# Substitutions in a minibinder against phage T4 glutaredoxin

The starting design was a 68-residue minibinder that sat with its second and third helices against a mostly helical patch of glutaredoxin from Enterobacteria phage T4. Nothing was assayed: all structures and effects on binding were computed predictions.

Target sequence: MFKVYGYDSNIHKCVYCDNAKRLLTVKKQPFEFINIMPEKGVFDDEKIAELLTKLGRDTQIGLTMPQVFAPDGSHIGGFDQLREYFK

Starting design: NMREIVEKYFKEIIKIAEEKGLEIDEFDFLMFAVNYISKNTGFSVDEIFNVAKEIFYKYEEKKKKKKN

Co-folded model of the target and the binder:
């Protein structure tokens, strides 16, 4: 199952996050959406820590959304990389 | 009513694309249509996307049957 870390646009607008979910839907791929900001301005520290570990990063600084992972756990990247994945 | 309006727009867009022989990525085509309809009707992208994807899947299904 694909995993998509990102913002819920009802809380924090993220068009690329929305489009990543739409792309996976169009490609008929099941996915889990992991909301890193459950309330406006409030990060989910557990989900951020989980994401940083998966990326091998020490800090959230410079980290963009979405971050997409393939079913085998490999890191695809953001929306543009997800589009390239399906070429 | 919204569903009927979106369906009418989307079927016309498909028809034009076929007449012009356009080969466009499935996602790019769907999002172009959804955004176009949103601008012309005022319905939200999310509302239109849910309807349009169903119509698009039916269109792709019919296209595969004709190919066979």
């Amino acid at each position: 199952m694909f995993k998509v870390y990102g913002y819920d646009s009802n809380i924090h607008k993220c068009v690329y996050c929305d489009n990543a979910k739409r792309l996976l839907t169009v490609k008929k791929q099941p996915f889990e959406f992991i909301n890193i900001m459950p309330e406006k301005g409030v990060f989910d520290d557990e989900k951020i820590a989980e994401l940083l570990t998966k990326l091998g990063r020490d800090t959230q600084i410079g980290l963009t959304m979405p971050q997409v992972f393939a079913p085998d756990g490999s890191h695809i990247g953001g929306f543009d990389q997800l589009r390239e994945y399906f070429k | 009513n919204m569903r009927e309006i979106v369906e009418k727009y989307f079927k016309e867009i498909i028809k034009i694309a076929e007449e012009k022989g356009l080969e466009i990525d499935e996602f790019d085509f769907l999002m172009f249509a959804v955004n176009y309809i949103s601008k012309n009707t005022g319905f939200s992208v999310d509302e239109i996307f849910n309807v349009a994807k169903e119509i698009f899947y039916k269109y792709e299904e019919k296209k595969k049957k004709k190919k066979n």

From binder helix 2, F27 lay against target N19, R22, L23, V26 and F79, and M31 against target R22. From helix 3, F49 covered target R22, T25 and V26, while K53 met target T25 and Y57 reached target T25 and K28. Salt bridges joined binder D25 and E26 to target K27, binder D28 to target R83, and binder D46 to target R22.

Each round made substitutions in the template, meaning the best design so far, and was judged against it.

## Round 1: E to P at position 26, Y to L at position 57

Binder E26 had paired with target K27, while Y57 had hydrogen-bonded to the backbone of target T25 and rested on target K28. The variant was predicted to keep about the template's affinity.

P26 made no lasting contact, and L57 kept only target K28. Binder F27 lost target V26 and binder K53 lost target T25, but binder F56 reached target V26 and binder E61 paired with target K28. These gains may have offset the losses. The template was unchanged.

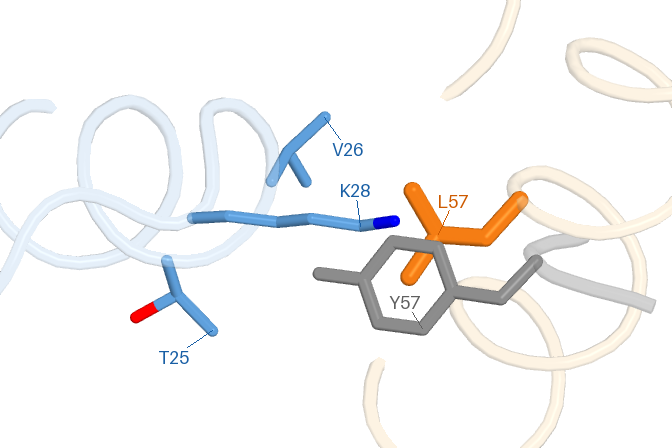
Y to L at position 57, with the old side chain gray, the new one orange, and target T25, V26 and K28 blue. Each close-up shows one of several predicted models, with close polar atoms joined by dashes; only those that persist from model to model count as bonds in the text.

## Round 2: F to N at position 27, F to D at position 49

Both binder rings had lain against target R22 and V26, among other residues. The modeling suggested that the pair loosened binding, and it was dropped. No reliable pose emerged. Small polar groups probably covered this surface poorly, though neither substitution could be blamed alone.

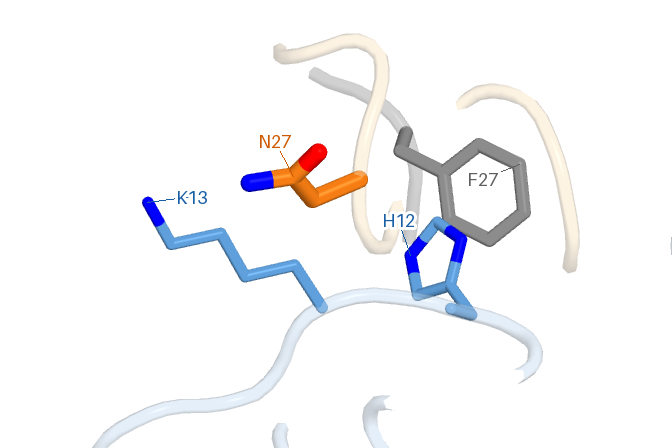
F to N at position 27, with the old binder overlaid on the new pose and target H12 and K13 drawn.

## Round 3: V to Q at position 45

Binder V45, in helix 3, had only grazed target R22. The predicted verdict on binding was neutral, and the template stayed. The variant's placement was uncertain, but a peripheral valine plausibly had little to lose.

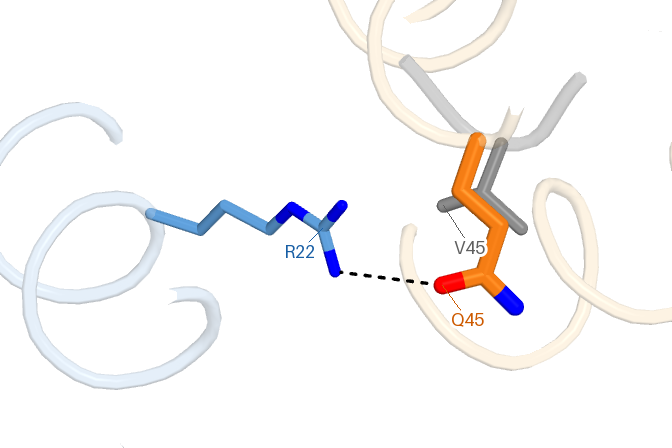
V to Q at position 45, with target R22.

## Round 4: F to L at position 27

Binder F27 had spanned target N19, R22, L23, V26 and F79. With leucine, the binder was expected to hold the target more loosely, so F27 was retained. The new contacts could not be trusted. Since leucine is also hydrophobic, the size or flatness of the ring probably mattered.

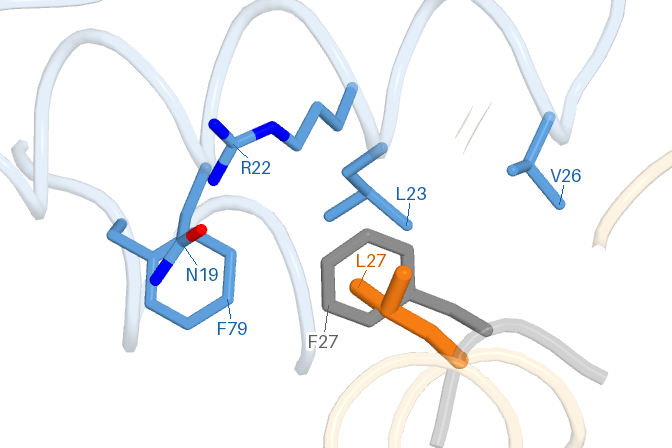
F to L at position 27, with target N19, R22, L23, V26 and F79.

## Round 5: V to I at position 45, Y to L at position 57

Binder V45 had skirted target R22, and Y57 had engaged target T25 and K28. This variant was predicted to roughly match the template's affinity and was not adopted.

I45 remained marginal, and L57 only brushed target T25, V26 and K28. Binder K53 lost target T25, while binder E61 again paired with target K28, perhaps compensating for the missing hydrogen bond.

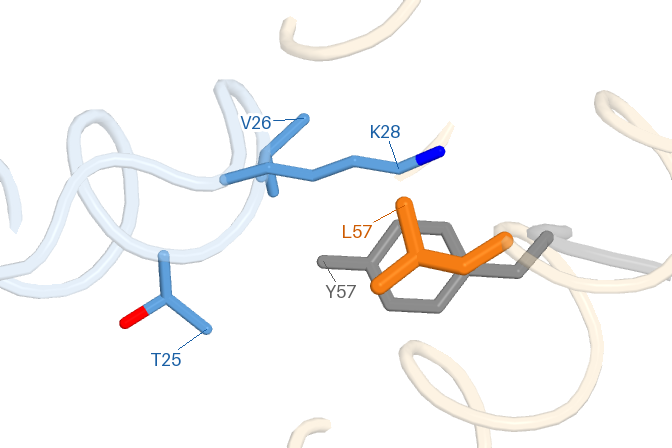
Y to L at position 57, with target T25, V26 and K28.

## Round 6: D to F at position 28, F to Q at position 49

Binder D28 had paired with target R83, and F49 had covered target R22, T25 and V26. The model pointed to looser binding than the template's, and both substitutions were discarded. It gave no dependable pose. Losing the charge, the ring or both could have been responsible.

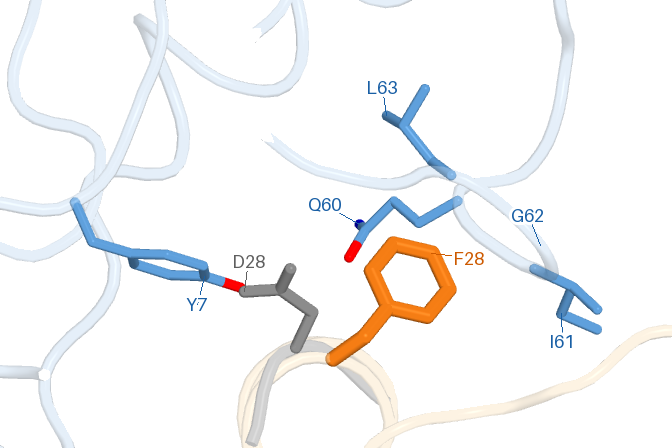
D to F at position 28, with the old binder overlaid on the new pose and target Y7, Q60, I61, G62 and L63 drawn.

## Round 7: D to E at position 46

Binder D46, in helix 3, had formed a salt bridge with target R22. For the longer acid, the computed verdict was neutral, and D46 stayed. Its geometry was unresolved, but the preserved negative charge may still have suited the arginine.

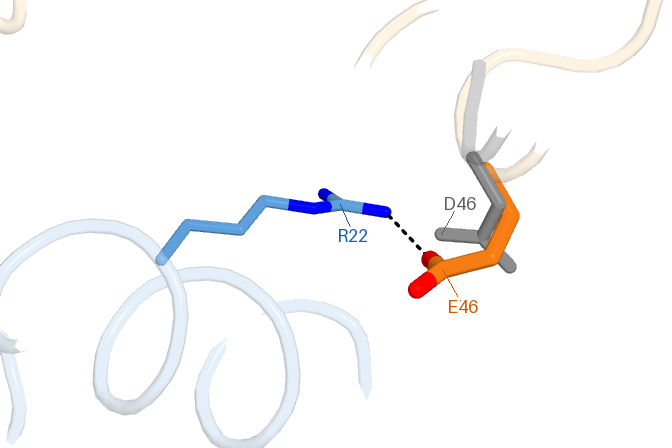
D to E at position 46, with target R22.

## Round 8: D to Y at position 28

Binder D28, in helix 2, had offered its carboxylate to target R83. The tyrosine version was predicted to bind more loosely and was set aside. It could not be placed reliably. Tyrosine is bulky and uncharged, and either property might have hurt.

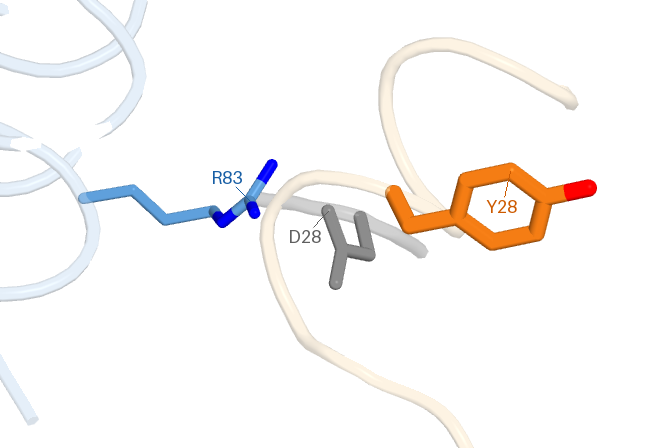
D to Y at position 28, with target R83.

## Round 9: D to Q at position 28

Here a neutral amide replaced the same binder partner of target R83. The variant was predicted to lose affinity, so D28 remained. Although the pose was again uncertain, similar outcomes for glutamine and tyrosine implicated the lost charge more than aromatic bulk.

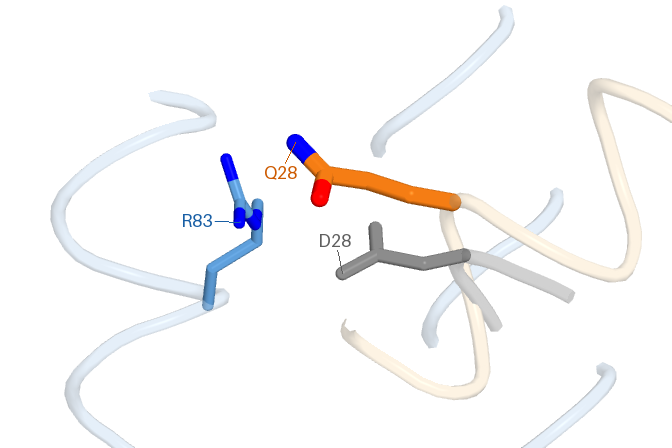
D to Q at position 28, with target R83.

## Round 10: M to L at position 31, V to T at position 45

Binder M31 had leaned on target R22, which binder V45 scarcely reached. The modeling suggested essentially unchanged binding, and the template stood. No clear contacts could be assigned, but both replacements roughly preserved size, which may explain the tolerance.

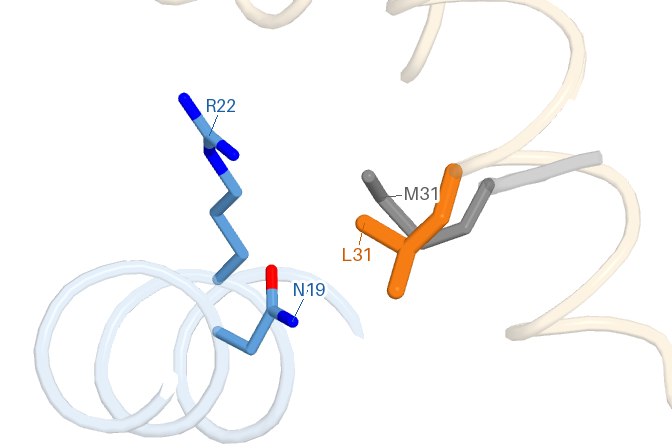
M to L at position 31, with target N19 and R22.

## Round 11: D to Q at position 46

Binder D46 had paired with target R22. For glutamine, the predicted binding verdict was unfavorable, and D46 was kept. No trustworthy pose was found. Glutamate, nearly the same shape as glutamine, had been tolerated, so negative charge was the likely requirement.

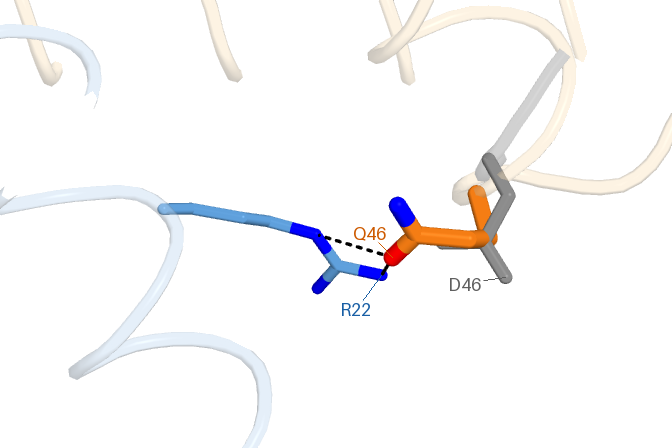
D to Q at position 46, with target R22.

## Round 12: F to Y at position 27

Binder F27 had rested on target N19, R22, L23, V26 and F79. With tyrosine, the binder was predicted to hold the target more tightly, and it became the template.

Y27 kept target R22, L23, V26 and F79 and exchanged target N19 for R83, while binder K53 lost its hold on target T25. Tyrosine preserved the ring that leucine lacked, and its extra reach toward target R83 may have supplied the gain.

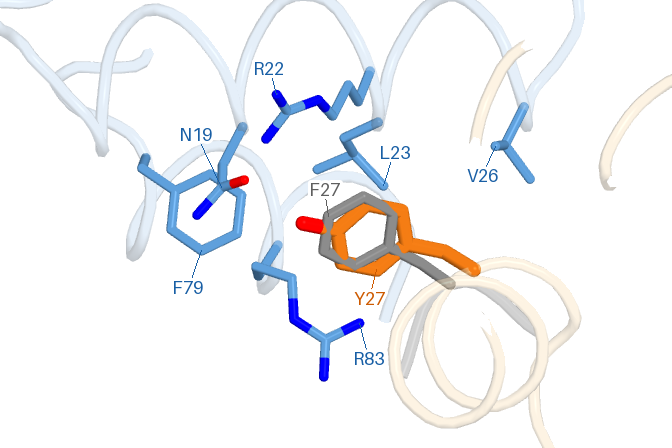
F to Y at position 27, with target N19, R22, L23, V26, F79 and R83.

## Round 13: L to V at position 30

Binder L30, in helix 2, had made only glancing contact with target V26. The variant was predicted to gain a great deal of affinity and became the template, carrying Y27 with it.

V30 settled against target V26, while binder E26 lost its contact with that residue. A shorter side chain thus made the better contact, possibly because it let the helix seat more snugly.

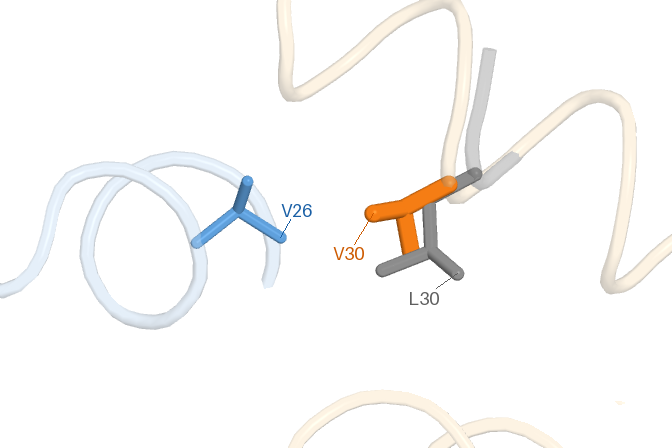
L to V at position 30, with target V26.

## Round 14: V to L at position 30, Y to K at position 57

Binder V30 had pressed on target V26, while Y57 had lain against target T25 and K28 and hydrogen-bonded to the former's backbone. The model suggested far looser binding, and the template was retained.

No dependable pose emerged. Undoing the preceding substitution probably explained much of the loss. Lysine might also have repelled target K28, but its effect was not isolated.

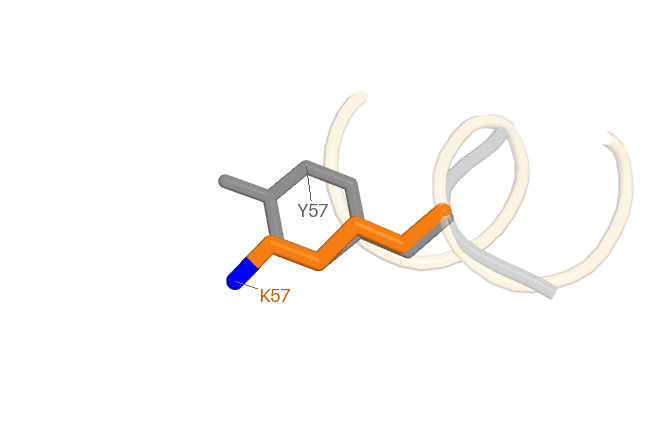
Y to K at position 57, with the old binder overlaid on the new pose and no target residue near enough to draw.

## Round 15: K to V at position 53, Y to H at position 57

In helix 3, binder K53 had only brushed target T25, while Y57 had held that residue's backbone and touched target K28. The predicted binding verdict was favorable, and both substitutions entered the template.

V53 lay against target T25 and V26. H57 touched target V26 and K28 and hydrogen-bonded to the backbone of target V26. Fuller enclosure of that valine plausibly helped, although the credit belonged to the pair.

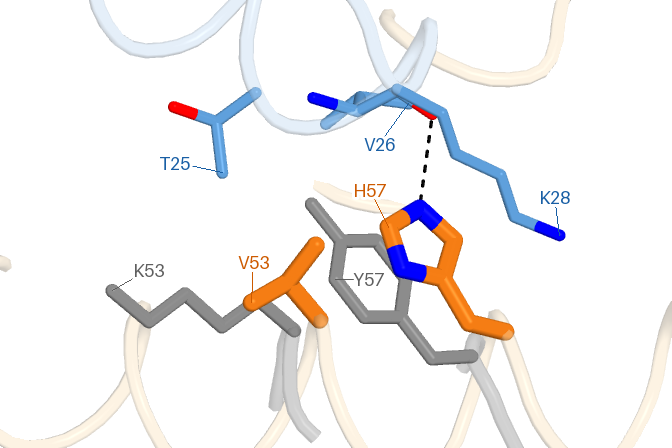
K to V at position 53 and Y to H at position 57, with target T25, V26 and K28.

## Round 16: V to I at position 45

Binder V45 still lay at the fringe of target R22. With isoleucine, the design was expected to bind much like the template, which was kept. I45 made equally faint contact, so its extra carbon apparently added little.

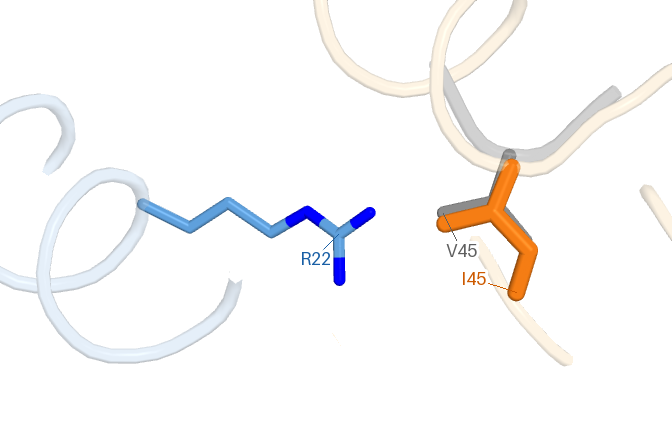
V to I at position 45, with target R22.

## Round 17: E to D at position 26

Binder E26, in helix 2, had formed a salt bridge with target K27. The variant was predicted to keep about the same affinity, and E26 stayed.

D26 preserved the bridge and lay against target V26 and K27, but a bridge between binder E61 and target K28 disappeared. The changes may have canceled out.

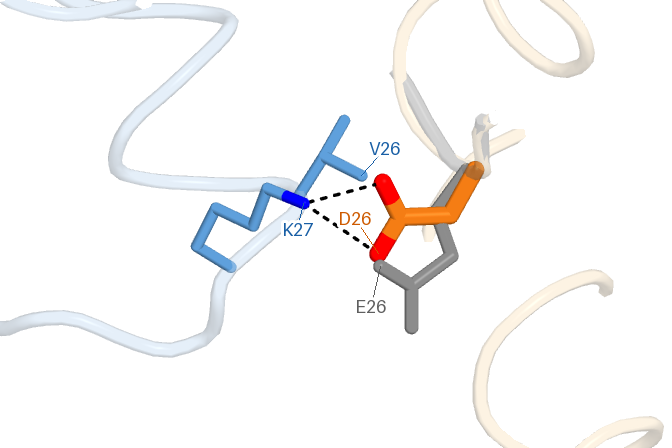
E to D at position 26, with target V26 and K27.

## The resulting design and the target's preferences

The best design came from round 15 and combined F to Y at position 27, L to V at position 30, K to V at position 53 and Y to H at position 57. It was predicted to bind far better than the starting design, with a confidently modeled interface.

Final design: NMREIVEKYFKEIIKIAEEKGLEIDEYDFVMFAVNYISKNTGFSVDEIFNVAVEIFHKYEEKKKKKKN

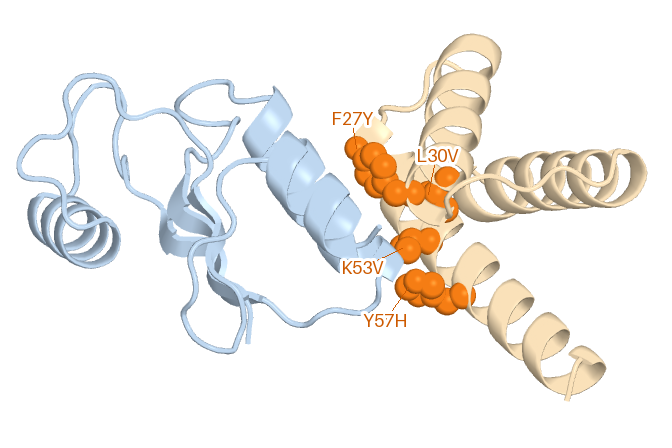
The whole final complex, with the target pale blue, the binder pale orange and side chains that differ from the start as orange spheres.

The predictions favored close packing around target V26. At binder position 27 they preferred an aromatic ring, tyrosine above phenylalanine, and at position 30 a compact valine. Binder V53 and H57 were favored together, supplying packing and a backbone hydrogen bond. Binder F49 completed the cluster, though it was never changed alone.

Around this center, the predictions favored acids facing the target's basic residues: aspartate at binder position 28 for target R83, and aspartate or glutamate at position 46 for target R22. Binder D25 and E26 paired with target K27, and binder E61 with target K28, although position 26 tolerated change. So did position 45 and, in one paired substitution, position 31.

The predictions argued against leucine at binder positions 27 and 30, against neutral replacements for the acids at 28 and 46, and, less certainly, against polar residues at 49 and lysine at 57.